Designing a minibinder against a RelE/StbE family toxin

The target is a bacterial type II toxin-antitoxin system mRNA interferase toxin of the RelE/StbE family.

Target sequence: MILSGTLSAVIKYKIFLSRSSEKALKKIPKHDLRRVLAKLESLKIDPFPDGCKKLEGEAHAFRVRVGVYRIIYDVIGTNLIIFVLKIAHRKEVYR

Starting binder sequence: ESFADHMSPEERRRILAAGRRFLARAAAPLSPEQRRALRGFSGDPGRMARHVIAGNEEGDVEMRRLIRRLSARLDPAAMDVVLSFYEFIKSQ

A model of the two together, with the target as the first chain:
């Protein structure tokens, strides 16, 4: 009754992952990875969700949190592109 | 010097040649003006593909800068060519 035939498959923004973000995804535990991927999918529809914050010191960069991780990304609205700059553990320094 | 972790020169040449063919095909439907706007990107696809292959922070910075610069001048169809090229190279 549901799934591919009834879901909106139209993605409004395109996600482009930096190489560092791709490498980071491979190191994230499976449970957290599912949540991170789900957040990335939701950004395609709403690139500025509640809780996103503009980063100081980095022009045009934004941050959202997913559990203990943060996604740092650039929104290039003229061409509907989200460039994912970094995916990192929130406490990477002492980790 | 060691058993290198990166691809052989021959494999790199083959990937770059395939990338050039991909880019030419993907860019063929674009208008002459769109193709001119891509000239800096398409003039040396080997150099730009090397950023993707290197997989380092400098390459990520250059890709972001290029995507932002081109997005200010290109419509979505032309920009899709640029993104598709990077995705193609990543998949090789």
């Amino acid at each position: 009754m549901i799934l591919s035939g009834t879901l909106s498959a139209v993605i409004k923004y395109k996600i482009f992952l930096s190489r560092s973000s791709e490498k980071a995804l491979k190191k994230i535990p499976k449970h957290d990875l599912r949540r991170v991927l789900a957040k990335l999918e939701s950004l395609k529809i709403d690139p500025f969700p509640d809780g996103c914050k503009k980063l100081e010191g980095e022009a045009h960069a934004f941050r959202v949190r997913v559990g203990v991780y943060r996604i740092i990304y650039d929104v290039i609205g003229t061409n509907l592109i989200i460039f994912v700059l970094k995916i990192a553990h929130r406490k990477e320094v002492y980790r | 010097e060691s058993f290198a972790d990166h691809m052989s020169p021959e494999e790199r040449r083959r990937i770059l040649a395939a990338g050039r063919r991909f880019l030419a095909r993907a860019a063929a439907p674009l208008s002459p003006e769109q193709r001119r706007a891509l000239r800096g990107f398409s003039g040396d696809p080997g150099r730009m593909a090397r950023h993707v292959i290197a997989g380092n922070e400098e390459g990520d910075v250059e890709m972001r800068r290029l995507i932002r610069r081109l997005s200010a001048r290109l419509d979505p169809a032309a920009m899709d060519v640029v993104l598709s090229f990077y995705e193609f190279i990543k998949s090789q």

All structures and outcomes described here are a structural model's predictions, plausible but untested by experiment.

Variant 1. Problem: Asp80, in the binder's fourth helix, forms a salt bridge with target Lys14. What happens on changing Asp80 to Glu? Solution: The variant ranks about the same, and the starting design remains the parent sequence. Glu80 keeps the salt bridge, which suggests that the flexible lysine can reach an acid of either length.

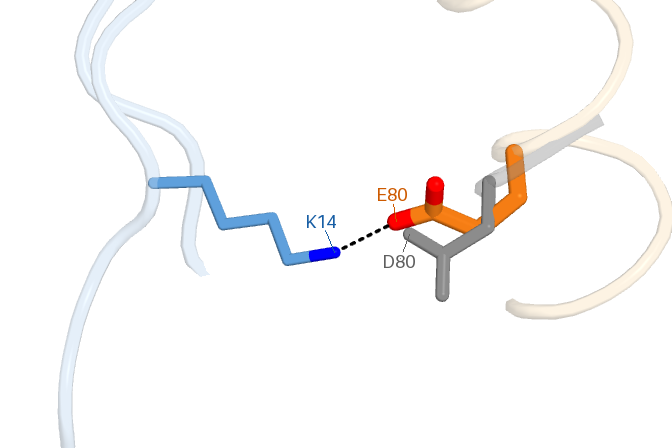
Asp80 to Glu beside target Lys14, with the old side chain gray, the new one orange and the target blue. In every panel, a dashed line is a polar contact in that particular model; only those that persist from model to model count as bonds in the text.

Variant 2. Problem: Binder Asp60, in the third helix, rests against target Ser18 and hydrogen bonds to target Ser20 and the backbone of Arg19 and Ser20. Binder loop residues Leu74 and Asp75 graze target Asn79. What follows from Asp60 to Tyr, Leu74 to Phe, Asp75 to Thr and Asp80 to Gly? Solution: By the model, this variant is far less likely to bind, and it has no reliable placement on the target. Losing the Asp60 hydrogen bonds is one plausible cause, but the changes cannot be separated.

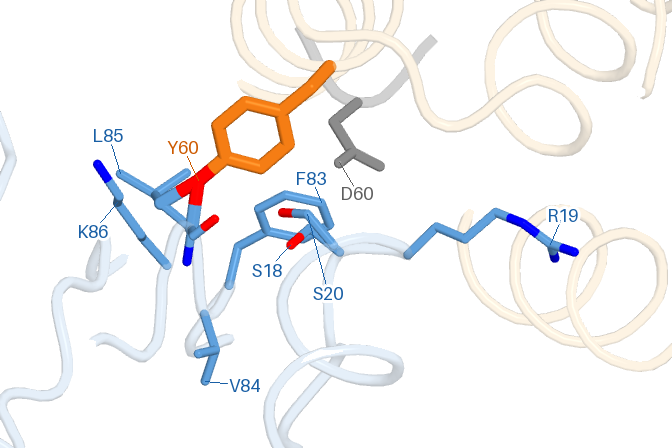
Asp60 to Tyr near target Ser18, Arg19, Ser20 and Leu85.

Variant 3. Problem: Binder Arg68, in the third helix, meets target His60 and Ile76, pairs with target Asp74 and hydrogen bonds to the target Val75 backbone. The backbone of binder loop residue Gly55 bonds to target Lys23. How do Gly55 to Trp, Arg68 to Tyr, Leu74 to Gln and Asp80 to Gln fare together? Solution: They rank far worse, leaving the arrangement of the complex uncertain. Removing the charges that pair with target Asp74 and Lys14 may contribute, as may a bulky residue in the loop.

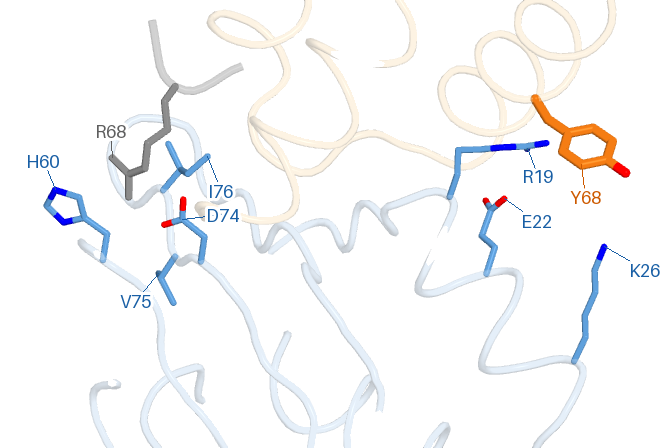
Arg68 to Tyr, overlaid on the parent's pose, near target His60, Asp74, Val75 and Ile76.

Variant 4. Problem: In the binder's fourth helix, Leu83 lies against target Phe16 and Ile81, while Lys90 pairs with target Glu22 and bonds to the target Leu17 backbone. Binder Glu58 has no consistent partner. What comes of Glu58 to Asp, Asp80 to Arg, Leu83 to Ala and Lys90 to Leu? Solution: The modelled interaction gets weaker. Ala83 touches target Lys14 and Phe16 but misses Ile81, and Leu90 leans on target Arg19. Binder positions 80 and 90 lose their salt bridges, and a new one between binder Glu87 and target Lys14 apparently does not make up for the combined losses.

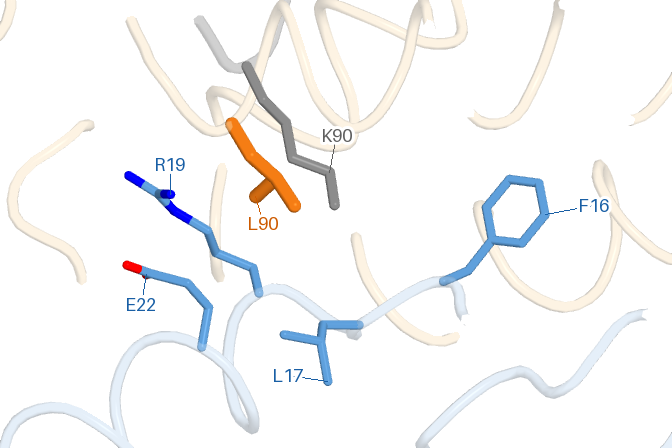
Lys90 to Leu with target Phe16, Leu17, Arg19 and Glu22.

Variant 5. Problem: Binder Met79, in the fourth helix, contacts target Asn79 and Ile81. What does Met79 to Ser do? Solution: Predicted binding is essentially unchanged, so the parent sequence stays. Ser79 hydrogen bonds to target Asn79, and binder Ile67 now reaches target Ile81. These gains may offset the missing methionine.

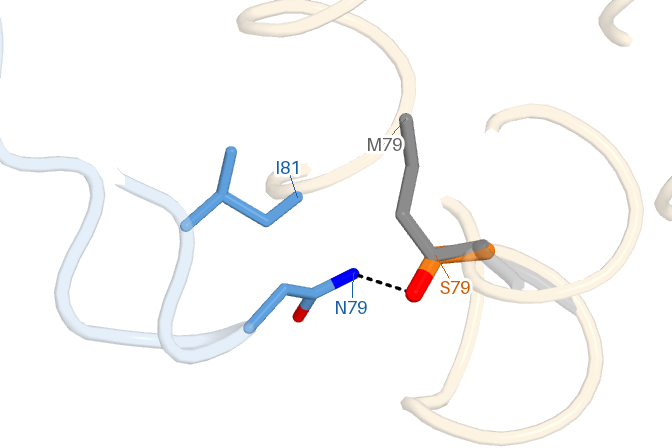
Met79 to Ser with target Asn79 and Ile81.

Variant 6. Problem: Binder Asp60 bonds to the target backbone at Arg19 and Ser20, where a helix begins. What is the effect of Asp60 to Glu? Solution: This change is predicted to impair binding. Glu60 hydrogen bonds to target Ser18 and Ser20 but gives up the backbone bonds. The start of a helix exposes NH groups that suit a well-placed carboxylate, and the extra carbon probably moves the acid out of position.

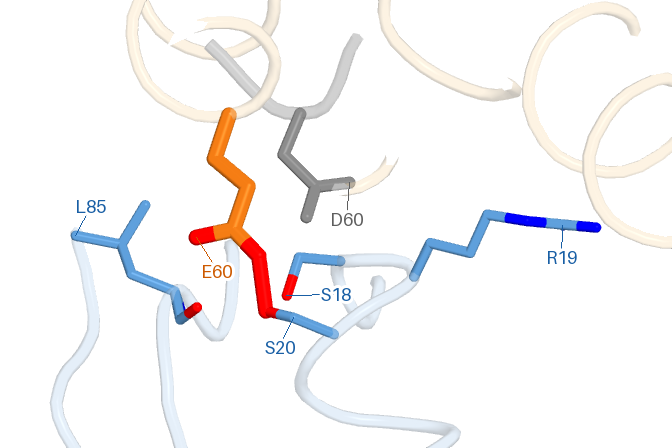
Asp60 to Glu with target Ser18, Arg19, Ser20 and Leu85.

Variant 7. Problem: Binder Arg64, in the third helix, forms salt bridges with target Glu58 and Asp74, bonds to the target Ala59 backbone, and lies across target Asp74, Phe83 and Leu85. How does Arg64 to Gln compare? Solution: The modelled interface improves, and this variant becomes the parent sequence. Gln64 keeps the backbone bond and packing, and hydrogen bonds to target Asp74. The salt bridges disappear, as does binder Tyr86's contact with target Phe16, so the contacts alone do not explain the gain. Perhaps a neutral amide costs less to bury beside hydrophobic residues.

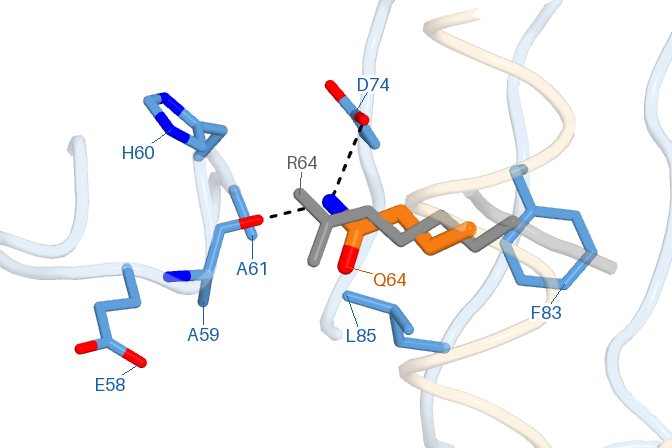
Arg64 to Gln with target Glu58, Ala59, Asp74, Phe83 and Leu85.

Variant 8. Problem: In the binder's third helix, Glu57 pairs with target Lys86, and Ile67 sits against target Ile76 and Phe83. Binder Leu83 and Lys90 retain their earlier partners. What results from Glu57 to Asp, Ile67 to Val, Leu83 to Met and Lys90 to His? Solution: The combination ranks worse. Asp57 loses its salt bridge, Val67 no longer reaches target Phe83, and His90 holds target Glu22 by a hydrogen bond instead of a salt bridge. Met83 keeps leucine's partners. Shorter reach at the other positions is a possible explanation, though no change is isolated.

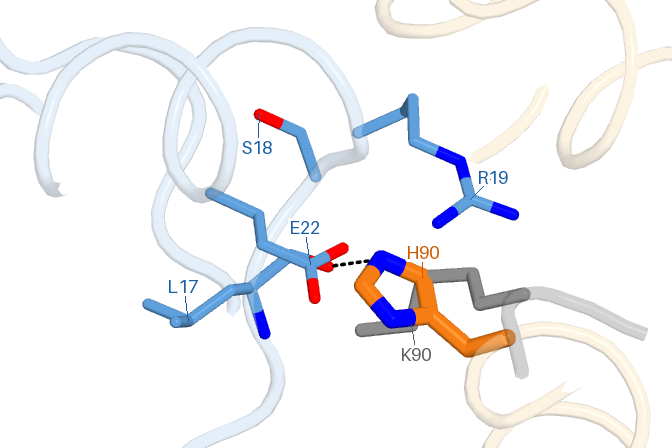
Lys90 to His with target Leu17, Ser18, Arg19 and Glu22.

Variant 9. Problem: Binder Val52, in the second helix, only brushes target Arg19 in the parent sequence. What happens with Val52 to Gln? Solution: The model finds the variant less likely to bind. Yet Gln52 settles against target Arg19, binder Met63 meets target Phe83, and binder Tyr86 regains target Phe16. These added contacts leave the decline unexplained.

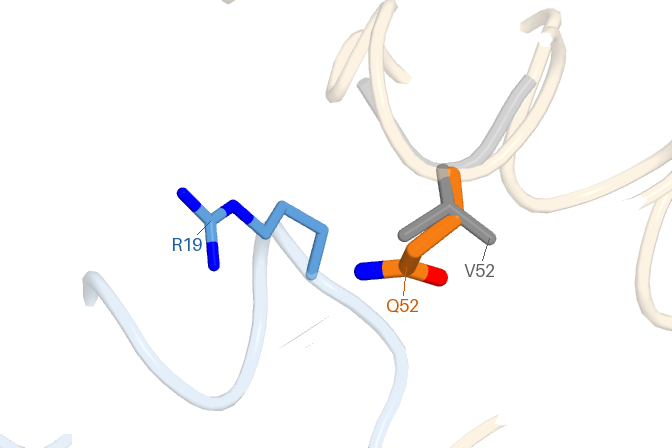
Val52 to Gln beside target Arg19.

Variant 10. Problem: Binder Ala72, late in the third helix, makes no lasting contact with the target. Does Ala72 to Asp alter the ranking? Solution: The ranking holds about level, and the change is not kept. Asp72 just skims target Thr78, probably too peripheral a contact to matter.

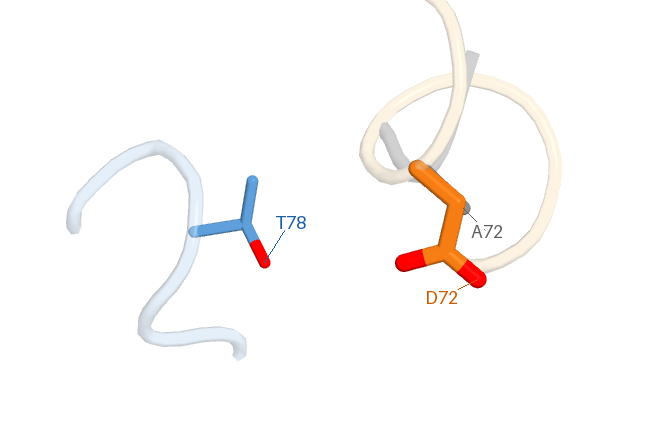
Ala72 to Asp beside target Thr78.

Variant 11. Problem: Binder Tyr86, in the fourth helix, touches target Phe83 and bonds to the target Leu17 backbone. Binder Gln64 and Arg68 both engage target Asp74. What do Glu57 to Ser, Gln64 to Arg, Arg68 to Glu and Tyr86 to Ser produce? Solution: The modelled interface deteriorates sharply, and no dependable bound structure emerges. Glu68 would put a negative charge near target Asp74, and Ser86 lacks tyrosine's reach, but the contribution of each change is unknown.

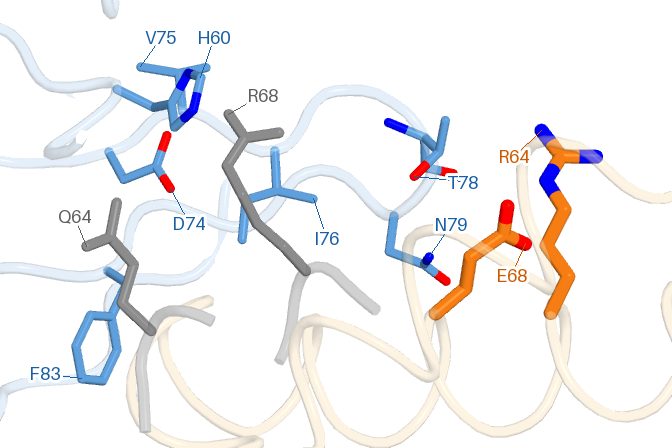
Gln64 to Arg and Arg68 to Glu, overlaid on the parent's pose, near target His60, Asp74, Ile76 and Phe83.

Variant 12. Problem: Binder Glu87, in the fourth helix, rests on target Phe16, close to the similarly charged target Glu22. How does the design respond to Val52 to Asp, Glu57 to Asp, Met79 to Ser and Glu87 to Val? Solution: Binding is predicted to be greatly impaired, and the model cannot place the binder with confidence. Ser79 alone is tolerated in variant 5, which points tentatively to the other changes or their combination.

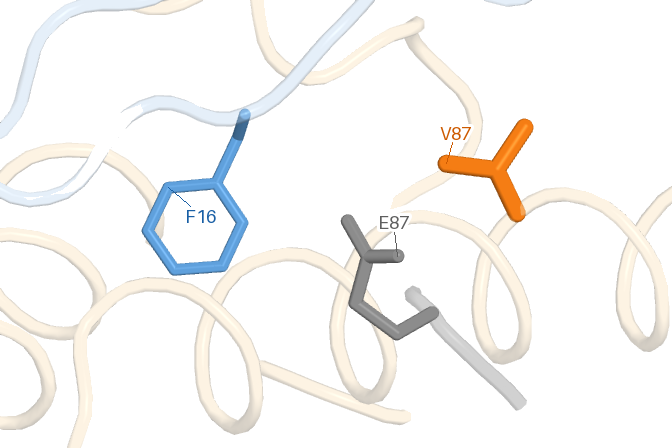
Glu87 to Val, overlaid on the parent's pose, beside target Phe16.

Variant 13. Problem: Binder Asp60 still caps the target helix at Arg19 and Ser20. What does Asp60 to His do? Solution: The modelled interaction gets much weaker. His60 lies against target Ser18 and Leu85 but makes none of aspartate's hydrogen bonds. Together with variant 6, this suggests that the site favors both a negative charge and a short side chain.

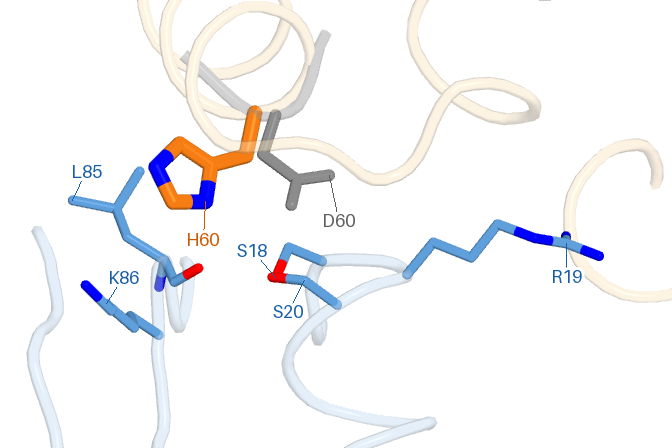
Asp60 to His with target Ser18, Arg19, Ser20, Leu85 and Lys86.

Variant 14. Problem: Binder Pro45, in the second helix, and Leu70 and Ala72, in the third, have no regular target partners. Binder Pro76, opening the fourth helix, grazes target Asn79. What follows from Pro45 to Leu, Leu70 to Met, Ala72 to Asp and Pro76 to Ser? Solution: The set is predicted to improve binding, and all four changes enter the parent sequence. The Ser76 backbone bonds to target Asn79, Asp72 brushes target Thr78, and Leu45 and Met70 stay off the interface. Elsewhere, the backbones of binder Val52 and Gly55 bond to target Arg19 and Lys23 respectively, and binder Met63 meets target Phe83. Replacing the prolines may let the helices settle differently, but no single change can take the credit.

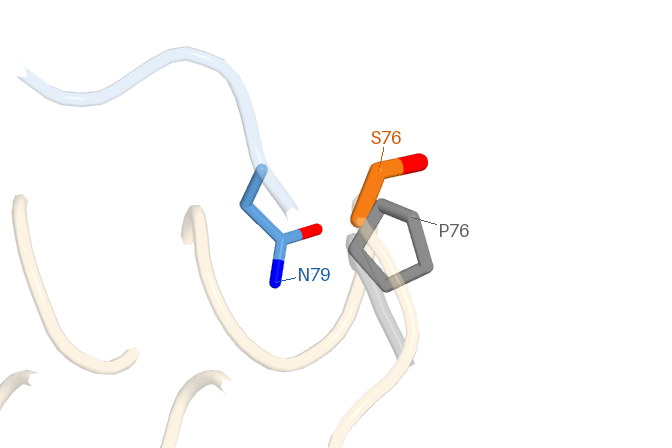
Pro76 to Ser beside target Asn79.

Variant 15. Problem: In the binder's third helix, Met63 touches target Phe83, and Ile67 contacts target Ile76, Ile81 and Phe83. What comes of Asp60 to Thr, Met63 to Val, Ile67 to Phe and Glu87 to Trp? Solution: This variant ranks far worse, with no trustworthy position on the target. The capping carboxylate is gone and the large rings may crowd the target's strands, though neither explanation is tested separately here.

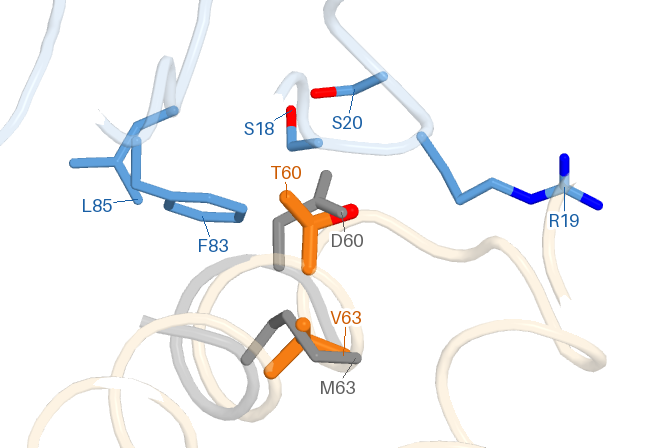
Asp60 to Thr and Met63 to Val, overlaid on the parent's pose, near target Ser18, Arg19, Ser20 and Phe83.

Variant 16. Problem: Binder loop residue Leu74 now bonds through its backbone to target Asn79. How does Leu74 to Thr fare? Solution: By the model it is about as likely to bind, and the parent sequence is retained. Thr74 has no stable partner, and binder Gly55, Ile67 and Arg68 each lose some contact, while binder Tyr86 gains a bond to the target Arg19 backbone. The shifts may roughly cancel.

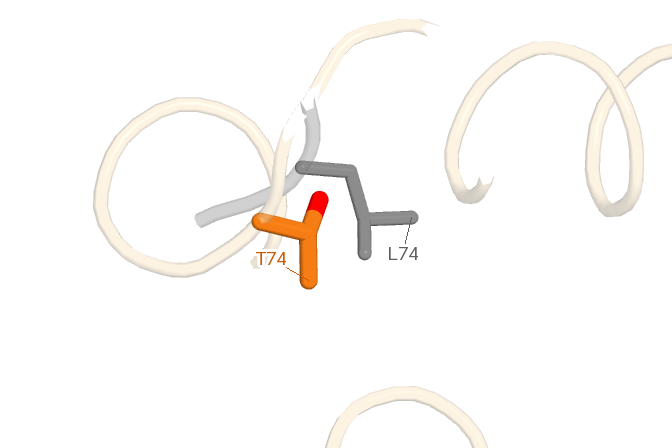
Leu74 to Thr, with no target residue near enough to draw.

Variant 17. Problem: Binder Met63 lies against the ring of target Phe83. What is the effect of Met63 to Trp? Solution: The modelled interface deteriorates severely. Trp63 hardly reaches target Phe83, binder Ile67 loses target Ile81, and binder Ser71 loses its hydrogen bonds to target Asn79. The rigid indole probably cannot fit as methionine does and disturbs the seating of the helix.

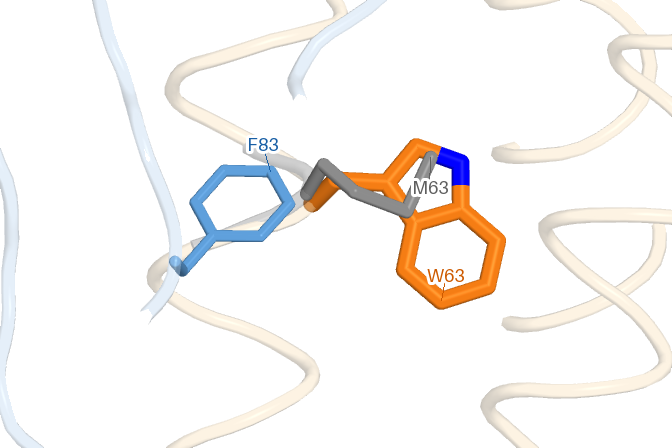
Met63 to Trp beside target Phe83.

Variant 18. Problem: Binder Ile67 sits on the target's hydrophobic strands, binder Asp75 skims target Asn79, and binder Tyr86 and Glu87 both touch target Phe16. What happens with Ile67 to Pro, Asp75 to Met, Tyr86 to Ile and Glu87 to Val? Solution: The model rates binding as much less likely and finds no convincing complex. Proline may disrupt the third helix, and isoleucine lacks tyrosine's hydrogen-bonding hydroxyl, but the cause remains unresolved.

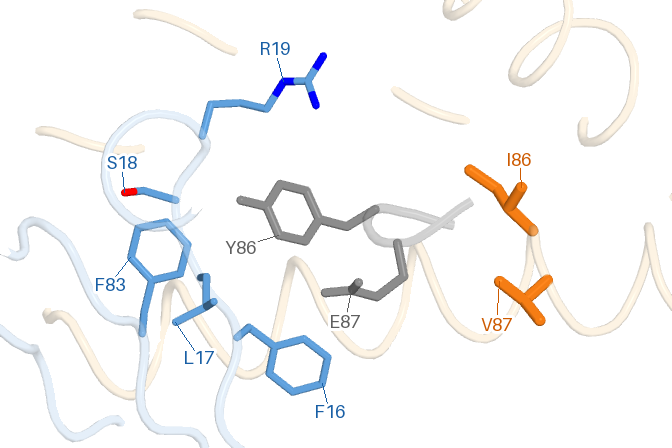
Tyr86 to Ile and Glu87 to Val, overlaid on the parent's pose, near target Phe16, Leu17 and Phe83.

Variant 19. Problem: Binder Leu83 spans target Phe16 and Ile81. What does Leu83 to Val do? Solution: It ranks far worse and is not kept. Val83 touches target Lys14 and Phe16 but misses Ile81, and binder Gln64, Ile67 and Arg68 shed contacts along the target strand from Asp74 to Ile76. Shorter reach likely matters. Because the variant containing Ala83 suffers less, valine's branching and poorer fit in helices may matter too.

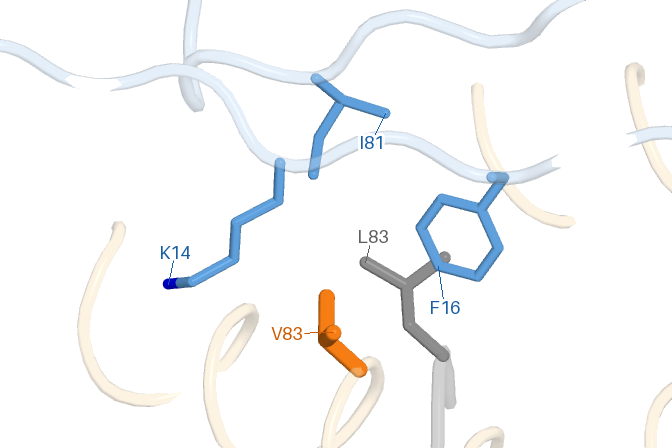
Leu83 to Val with target Lys14, Phe16 and Ile81.

The best design is variant 14, which carries Pro45 to Leu, Arg64 to Gln, Leu70 to Met, Ala72 to Asp and Pro76 to Ser. It ranks far better than the start, and its interface is predicted with confidence.

Final binder sequence: ESFADHMSPEERRRILAAGRRFLARAAAPLSPEQRRALRGFSGDLGRMARHVIAGNEEGDVEMQRLIRRMSDRLDSAAMDVVLSFYEFIKSQ

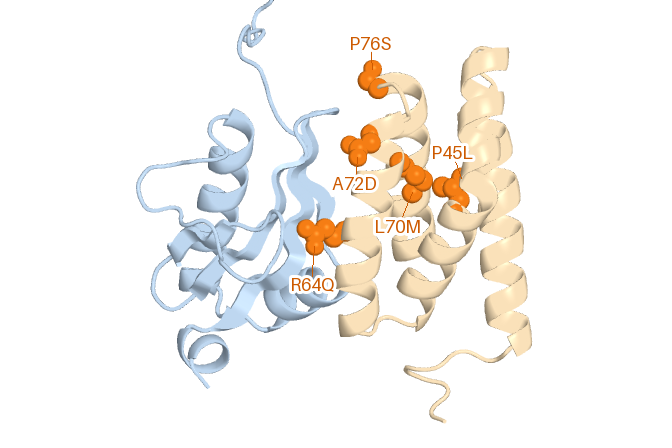
The whole final complex, with the target pale blue, the binder pale orange and side chains that differ from the start as orange spheres.

The predictions favor a binder whose third and fourth helices cover target Phe16, Ile76, Ile81 and Phe83 with medium-sized hydrophobic side chains. Single changes support methionine at binder position 63 and leucine at 83. At the polar sites, they support aspartate at binder position 60, capping the target helix, and glutamine over arginine at 64.

The model also favors keeping binder Ile67 on the hydrophobic patch, Tyr86 within reach of the target Leu17 backbone, and positive Arg68 and Lys90 opposite target Asp74 and Glu22, although this rests on contacts and combined changes. There is more freedom at the binder's edge, where Asp72, Thr74, Ser79 and Glu80 are each tolerated. Leu45, Met70 and Ser76 are supported only as a group with Asp72.

The predictions argue against lengthening or neutralizing binder Asp60, and against glutamine at 52, tryptophan at 63 and valine at 83. At this modelled interface, a side chain's length and shape appear to count for more than added bulk or extra salt bridges.